Nanobody design against an arginine repressor

A histidine, whose ring can both stack and form hydrogen bonds, sits on a helical stretch of our target, the arginine repressor from Eggerthellaceae. An arginine lies about one turn before it and a glutamate about one turn after. What should a binder offer such a surface?

Target sequence: MKKRMQRHDIIREIVRDNEIRTQRELASKLQAKGHECTQATISRDITDMGLLKSSEGIYVLPEDMRLHHMVAELVEEVYTAGYLVVVRTFPGGAAGVAGSIDNAGLVGSLGTVAGDNTIMIAARTPEDAESIREILDGLRRHRS

Starting nanobody (VHH) sequence: EVQLVESGGGLVQAGGSLRLSCVASGISSGLDFMAWYRQPPGNERDWVATIKDDRTRYADSVKGRFTVSRDNAKNTLYLQMNSLEPEDTATYYCWDVDRGIWGQGTLVTVSS

Here is the predicted structure of the unmutated complex.
Amino acid sequence: MKKRMQRHDIIREIVRDNEIRTQRELASKLQAKGHECTQATISRDITDMGLLKSSEGIYVLPEDMRLHHMVAELVEEVYTAGYLVVVRTFPGGAAGVAGSIDNAGLVGSLGTVAGDNTIMIAARTPEDAESIREILDGLRRHRS
Amino acid sequence: EVQLVESGGGLVQAGGSLRLSCVASGISSGLDFMAWYRQPPGNERDWVATIKDDRTRYADSVKGRFTVSRDNAKNTLYLQMNSLEPEDTATYYCWDVDRGIWGQGTLVTVSS
Repeated sequence: MKKRMQRHDIIREIVRDNEIRTQRELASKLQAKGHECTQATISRDITDMGLLKSSEGIYVLPEDMRLHHMVAELVEEVYTAGYLVVVRTFPGGAAGVAGSIDNAGLVGSLGTVAGDNTIMIAARTPEDAESIREILDGLRRHRS
Repeated sequence: EVQLVESGGGLVQAGGSLRLSCVASGISSGLDFMAWYRQPPGNERDWVATIKDDRTRYADSVKGRFTVSRDNAKNTLYLQMNSLEPEDTATYYCWDVDRGIWGQGTLVTVSS
């Protein structure tokens, strides 16, 4: 249980930081991080974690895919202001988008406050704010 | 509690058509932002189509063949699948994007 939970956290990191297309690639990245697993274990982890394949054949976390859909459909603009990321949505869209941001657990995000069409994300550092902006702006521009 | 139940799957020959339904129960605010995903045997769930209000989007692999639609009076999401190919064989899931809820899936098998 404990070892499996740690492995799932590492898999989340791997799929977020890399374009993983095959179980073999995932196994290789896990091994590089000190986690040697059988193919059966990796296949089970993929199923248990609900990993999805994007239209480009890349493994994606379900919470990241939800965030992608919400941002692609509802977000107009994304800015930074020091430690803050400011997200502008279409009217009525902010709460749903903020919930998906919180659920995705973006690195460096401390929390969000949403109005009707605006979200304020508090970032740990200005560098984290810029990283979060880049992620969200990338999702906004990537339509399919 | 909100639940999504897919139906309409089955065995069909290549070139054929099927219409999938996803009926929502326990909802109070409609099906404004919905998606279809599919999971081919031995693979992960792949995005198929999204409907947000009146806007629709499709994966390149299904454009021109699949149509997503919604009947608000019946709280039902549809996926019309035409010109089916063996590569379309999968379990199809509806997904409520706003609520983060999946249906149980319905199996579509396309034989050559």

Every structure and every effect on binding described here is predicted by computation, not measured. Residues are numbered sequentially along each chain, without an antibody numbering scheme. The binder has three variable loops, CDR1 to CDR3, on a supporting framework. Each design is made from the best design so far and compared with it. We begin with the starting nanobody, which cannot be placed on the target with confidence.

1. What happens if we make the edits Arg55→Lys and Arg57→Lys in the binder's CDR2? Prediction: The pair is predicted to be harmful. Lysine keeps the positive charge but replaces arginine's flat guanidinium group with a small amine. Neither version has a reliable position on the target, so no contacts can explain the difference. Both arginines stay.

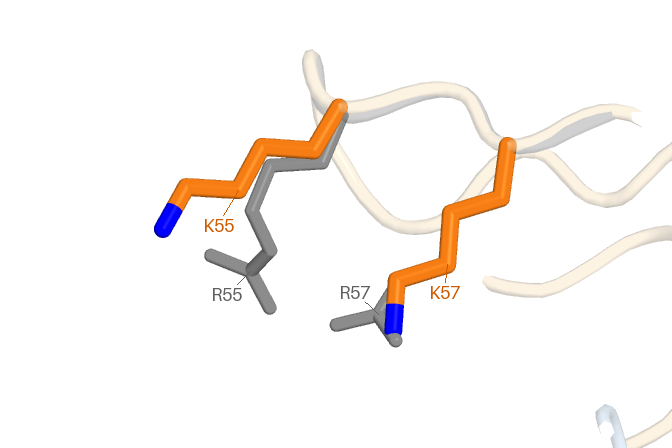
Arg55→Lys and Arg57→Lys, with old side chains in gray and new ones in orange; target residues, blue in the close-ups, are too distant to appear here. These views use one predicted model apiece and draw its polar contacts as dashes; only those that persist from model to model count as bonds in the text.

2. Suppose we lengthen a hydrophobic side chain in the binder's CDR3 with Val97→Leu. What do you expect? Prediction: This edit is predicted to be harmful. Leucine adds one carbon and moves the branch point away from the backbone, but the binder's placement remains too uncertain to give a structural reason. We keep the starting design.

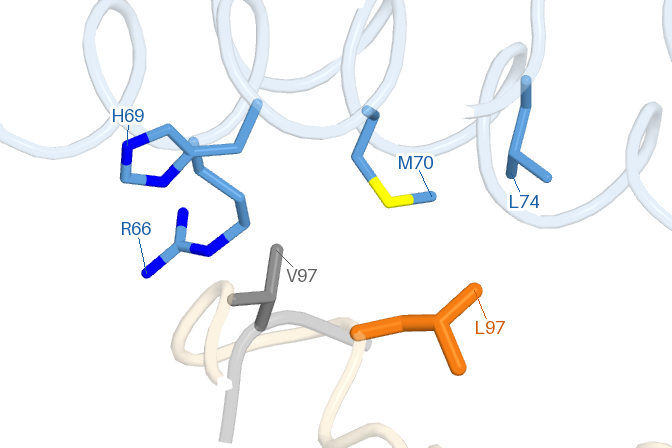
Val97→Leu, shown with target Arg66, His69, Met70 and Leu74.

3. What about removing a charge from the binder's CDR2 with Arg57→Ile? Prediction: Isoleucine is predicted to be harmful here. A long, charged side chain becomes a short, greasy one. With no dependable model of the complex before or after, we cannot tie the result to any interaction, and the edit is dropped.

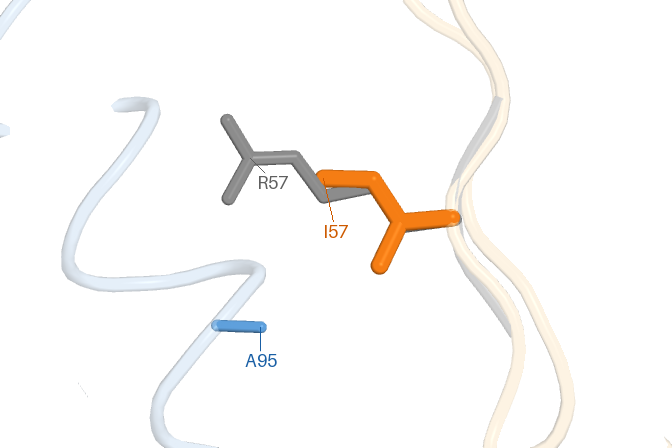
Arg57→Ile with target Ala95, the old binder overlaid on the new pose.

4. And if the binder gives up a negative charge, through Asp98→Asn in CDR3? Prediction: The exchange is predicted to be harmful. Asparagine has nearly the shape of aspartate, with a neutral amide in place of the carboxylate. The docking is still unresolved, so the cause is unclear, and the starting nanobody remains the best design so far.

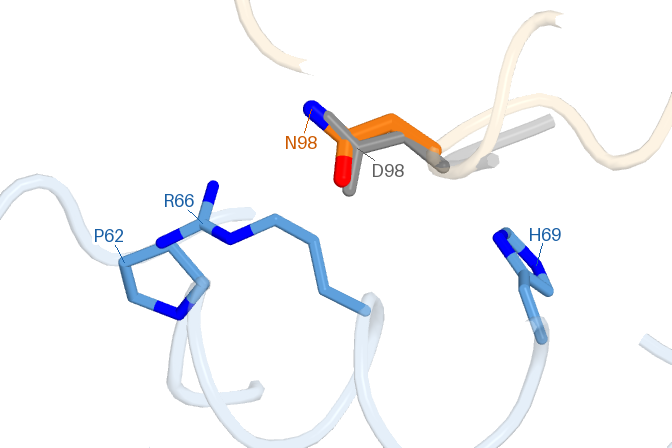
Asp98→Asn with target Pro62, Arg66 and His69, the old binder overlaid on the new pose.

5. How does the binder fare with Lys52→Val in CDR2 and Gly100→Asn in CDR3? Prediction: Together they are predicted to be very helpful, and the binder now takes a well-defined position. Its Val52 rests against target Glu73, and its Asn100 against target Arg66. Compact valine may fit beside the glutamate's carbon stem better than lysine does, while asparagine supplies a side chain where glycine has none. We cannot divide the credit. Both edits carry forward in the new best design so far.

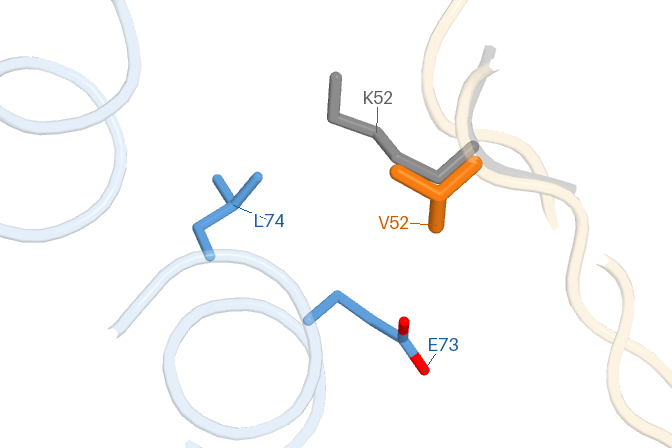
Lys52→Val, shown with target Glu73 and Leu74.

6. What does a polar side chain do in the binder's CDR3, with Val97→Gln? Prediction: It is predicted to be very harmful. Val97 hydrogen-bonds through its backbone to target Arg66, and with glutamine the complex is no longer modelled with confidence. Glutamine has the same backbone atoms, so the trouble presumably lies in its flexible, polar side chain. Valine stays.

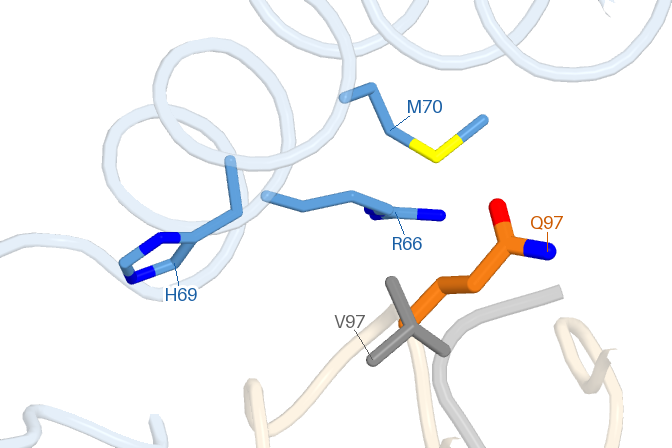
Val97→Gln, shown with target Arg66, His69 and Met70.

7. What if the binder's CDR3 trades one tryptophan for another, through Trp95→Gln and Asn100→Trp? Prediction: The trade is predicted to be very harmful. Beforehand, Trp95 lies against target Arg66 and His69, and Asn100 also touches Arg66. Afterward, the binder has no clear placement. Losing a broad ring at one position, crowding the other, or both could be responsible. Neither edit is kept.

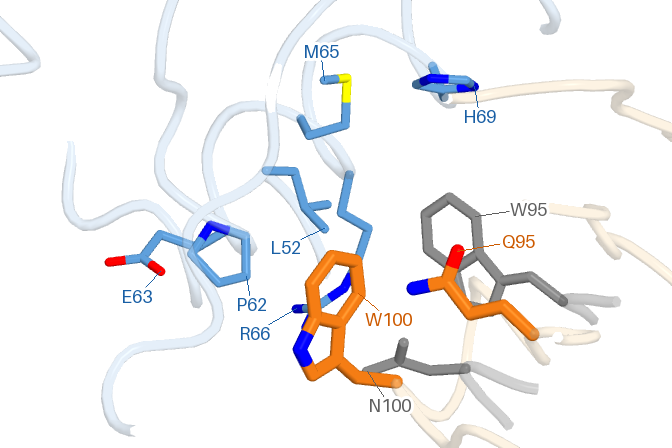
Trp95→Gln and Asn100→Trp, with target residues including Leu52, Met65, Arg66 and His69.

8. Back in the binder's CDR2, what follows from Arg55→His with Arg57→Asn? Prediction: These edits are predicted to be strongly harmful. In the best design so far, both arginines form salt bridges with target Glu73, and Arg55 also hydrogen-bonds to that residue's backbone. With the shorter, largely uncharged replacements, the docking becomes uncertain. The glutamate plausibly needs long, positive partners, and we retain them.

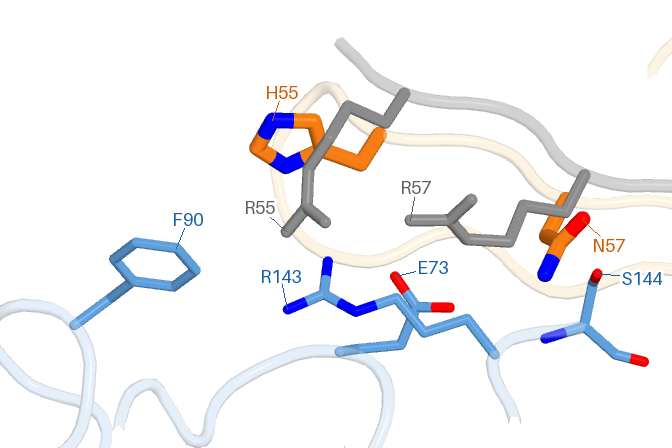
Arg55→His and Arg57→Asn, shown with target Glu73, Phe90, Arg143 and Ser144.

9. What do you expect from Arg57→Asn alone, with the binder's Arg55 left in place? Prediction: Even alone, it is predicted to be very harmful. Arg57 both leans on target Glu73 and pairs with its charge, whereas the asparagine design has no trustworthy placement. This isolates position 57 and suggests that Arg55 cannot make up for its neighbour. The edit is discarded.

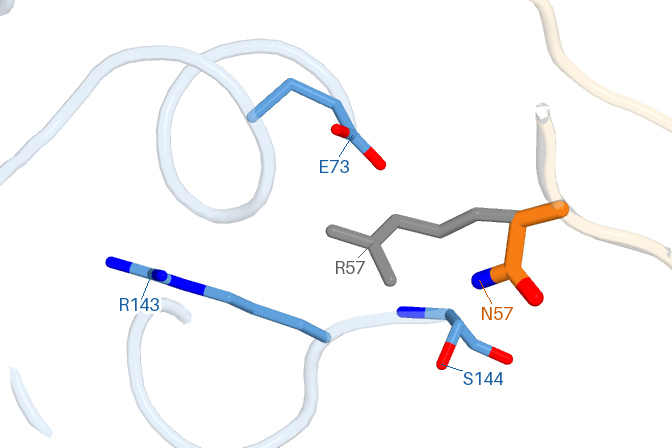
Arg57→Asn with target Glu73, Arg143 and Ser144, the variant overlaid on the earlier pose.

10. What is the effect of removing one methyl group from the binder's CDR2, with Thr50→Ser? Prediction: This small edit is predicted to be very harmful. Thr50 only grazes target His69, yet serine leaves the binder without a settled position. So faint a contact does not explain the result. Threonine's branched side chain may help support the loop or its neighbours, and it stays.

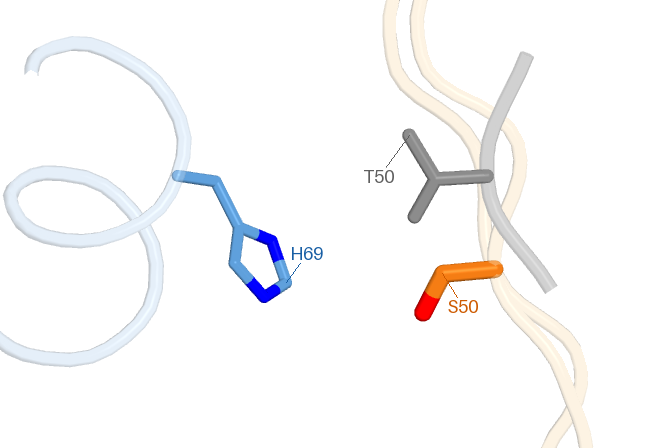
Thr50→Ser, shown with target His69.

11. How does Val97→Leu behave now that the binder carries Val52 and Asn100? Prediction: This time it is predicted to be very helpful. Leu97 keeps the backbone hydrogen bond to target Arg66 and adds packing against Arg66 and His69, so its longer reach probably fills space that valine leaves open. Elsewhere, binder Tyr37 meets target Leu52, and binder Glu44 gains a salt bridge to target Lys53. There are apparent costs: binder Arg57 nears the like-charged target Arg143, while binder Trp47 and Trp95 lose touch with target Ser55 and His69, respectively. Compare design 2: an edit's value depends on the residues around it. This becomes the best design so far.

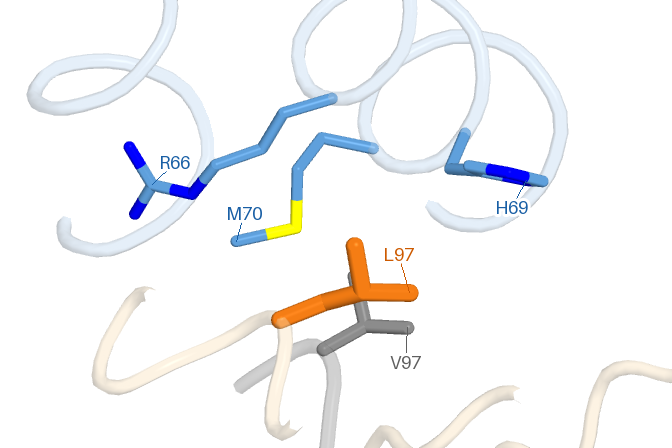
Val97→Leu, shown with target Arg66, His69 and Met70.

12. What happens when the binder takes Arg57→Val and returns to glycine with Asn100→Gly? Prediction: The combination is predicted to be very harmful. Valine removes the possible repulsion from target Arg143, but it also gives up the salt bridge to Glu73 and finds no lasting contact. Gly100 only brushes target Arg66. Binder Trp95 picks up target Pro62, while binder Glu44 loses its bridge to target Lys53. The losses seem to outweigh the gains, and neither edit is kept.

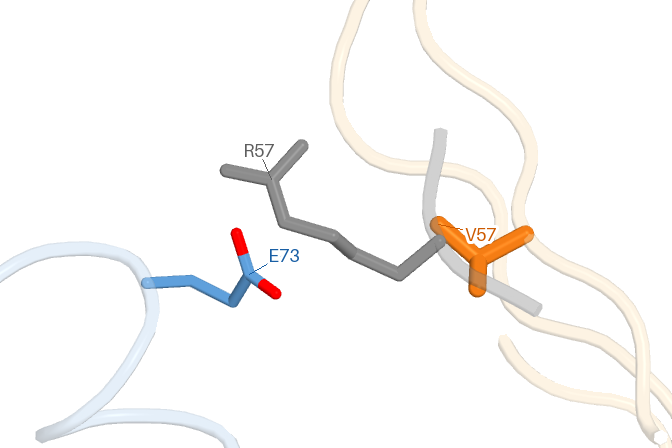
Arg57→Val, shown with target Glu73.

13. And how does the binder do with Arg57→Thr alongside the same Asn100→Gly? Prediction: This pair is predicted to be harmful. Threonine makes no consistent contact in place of the bridge to target Glu73, and glycine again scarcely reaches target Arg66. Binder Trp95 gains target Pro62, but binder Trp47 leaves target His69 and Ser144, and binder Arg55 loses its hydrogen bond to the Glu73 backbone. A short hydroxyl side chain seems a poor substitute for arginine, though the glycine may share the blame. Design 11 stands.

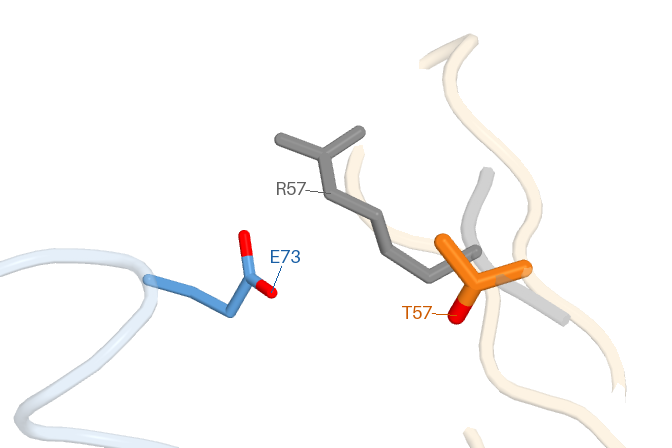
Arg57→Thr, shown with target Glu73.

14. What comes of putting an amide and an aromatic ring in the binder's CDR2, with Arg55→Asn and Arg57→Tyr? Prediction: The two are predicted to be strongly harmful. Both salt bridges to target Glu73 disappear, and Asn55 has no steady partner. Tyr57 does settle against target Met70, Leu74 and Gly93, but with the binder docked differently. That new packing apparently cannot replace the charge pairing, so we keep the arginines.

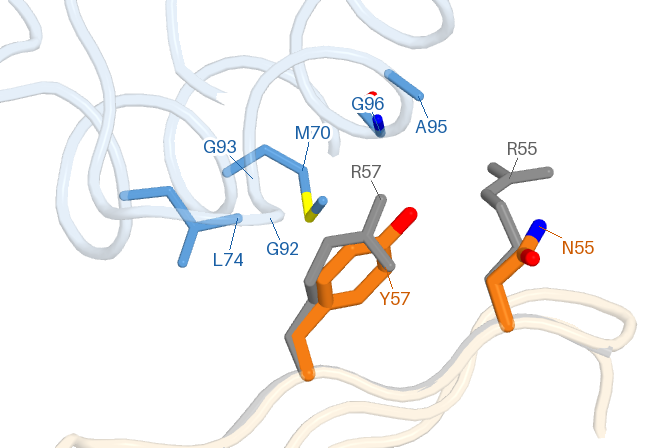
Arg55→Asn and Arg57→Tyr with target residues including Met70, Leu74 and Gly93, the old binder overlaid on the new pose.

15. Suppose the binder's position 97 grows again, with Leu97→Trp. Which way does it go? Prediction: Tryptophan is predicted to be very harmful. Leucine fits against target Arg66 and His69 while its backbone bonds to Arg66, and with tryptophan no convincing complex remains. The rigid double ring is probably too large or ill-shaped for this space. Leucine stays.

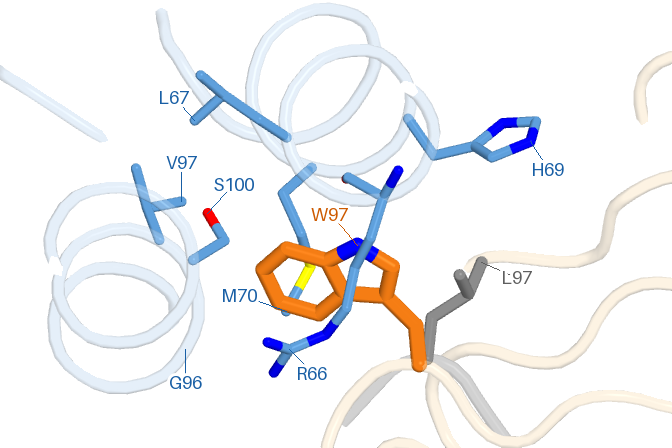
Leu97→Trp with target residues including Arg66, His69 and Met70, the variant overlaid on the earlier pose.

16. What do you make of Val52→Leu in the binder's CDR2 together with Asn100→Glu in CDR3? Prediction: They are predicted to be very harmful. Leu52 extends valine's contact with target Glu73 to His69 and Leu74, and Glu100 adds a salt bridge to its packing on target Arg66. Binder Thr50 and Arg57 also gain contacts with target His69 and Arg143, respectively. However, binder Phe33 loses target His69 and Glu73, and binder Arg55 loses its hydrogen bond to the Glu73 backbone. Leucine may be displacing the phenylalanine, although neither edit is tested alone. New contacts need not repay the loss of established ones, and both edits are dropped.

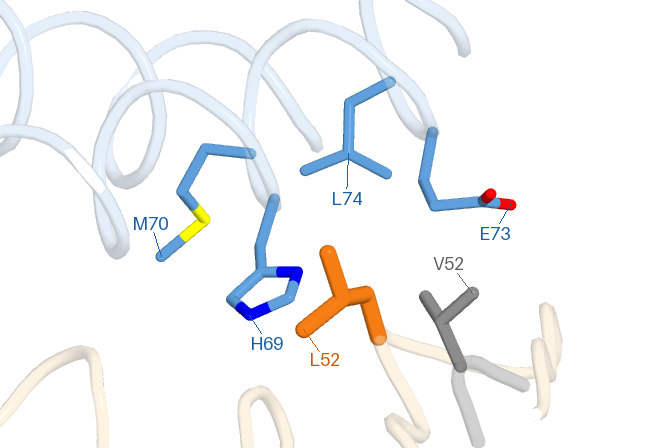
Val52→Leu, shown with target His69, Met70, Glu73 and Leu74.

The best design overall is design 11, carrying Lys52→Val, Val97→Leu and Gly100→Asn. It is predicted to be far better than the start, and its interface is modelled with confidence.

Final sequence: EVQLVESGGGLVQAGGSLRLSCVASGISSGLDFMAWYRQPPGNERDWVATIVDDRTRYADSVKGRFTVSRDNAKNTLYLQMNSLEPEDTATYYCWDLDRNIWGQGTLVTVSS

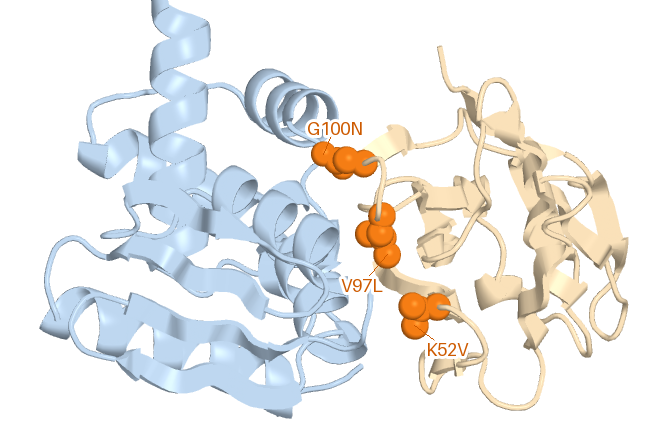
The whole final complex, with the target in pale blue, the binder in pale orange and the side chains that differ from the start as orange spheres.

So what does this target want from a binder? Around target Glu73, the predictions favor long, positive side chains, binder Arg55 and Arg57, beside a compact Val52. Binder Phe33 spreads its ring across target His69, Met70, Glu73 and Leu74, and threonine is preferred to serine at binder position 50.

Around target Arg66, they favor a closely fitting CDR3: aromatic Trp95, medium-sized hydrophobic Leu97 and the small amide of Asn100, with backbone hydrogen bonds from Leu97 and Asp98. The benefit of leucine appears only with Val52 and Asn100 in place.

The framework also contributes to the modelled interface, though no edit tests it. Binder Tyr37, Arg45 and Trp102 gather around target Leu52, binder Tyr37 and Trp47 engage target His69, and binder Glu44 and the Arg45 backbone pair with target Lys53.

The predictions argue against short or uncharged replacements for the CDR2 arginines, against glutamine or tryptophan at binder position 97, and against edits that add contacts at the expense of those made by binder Phe33 and Arg55.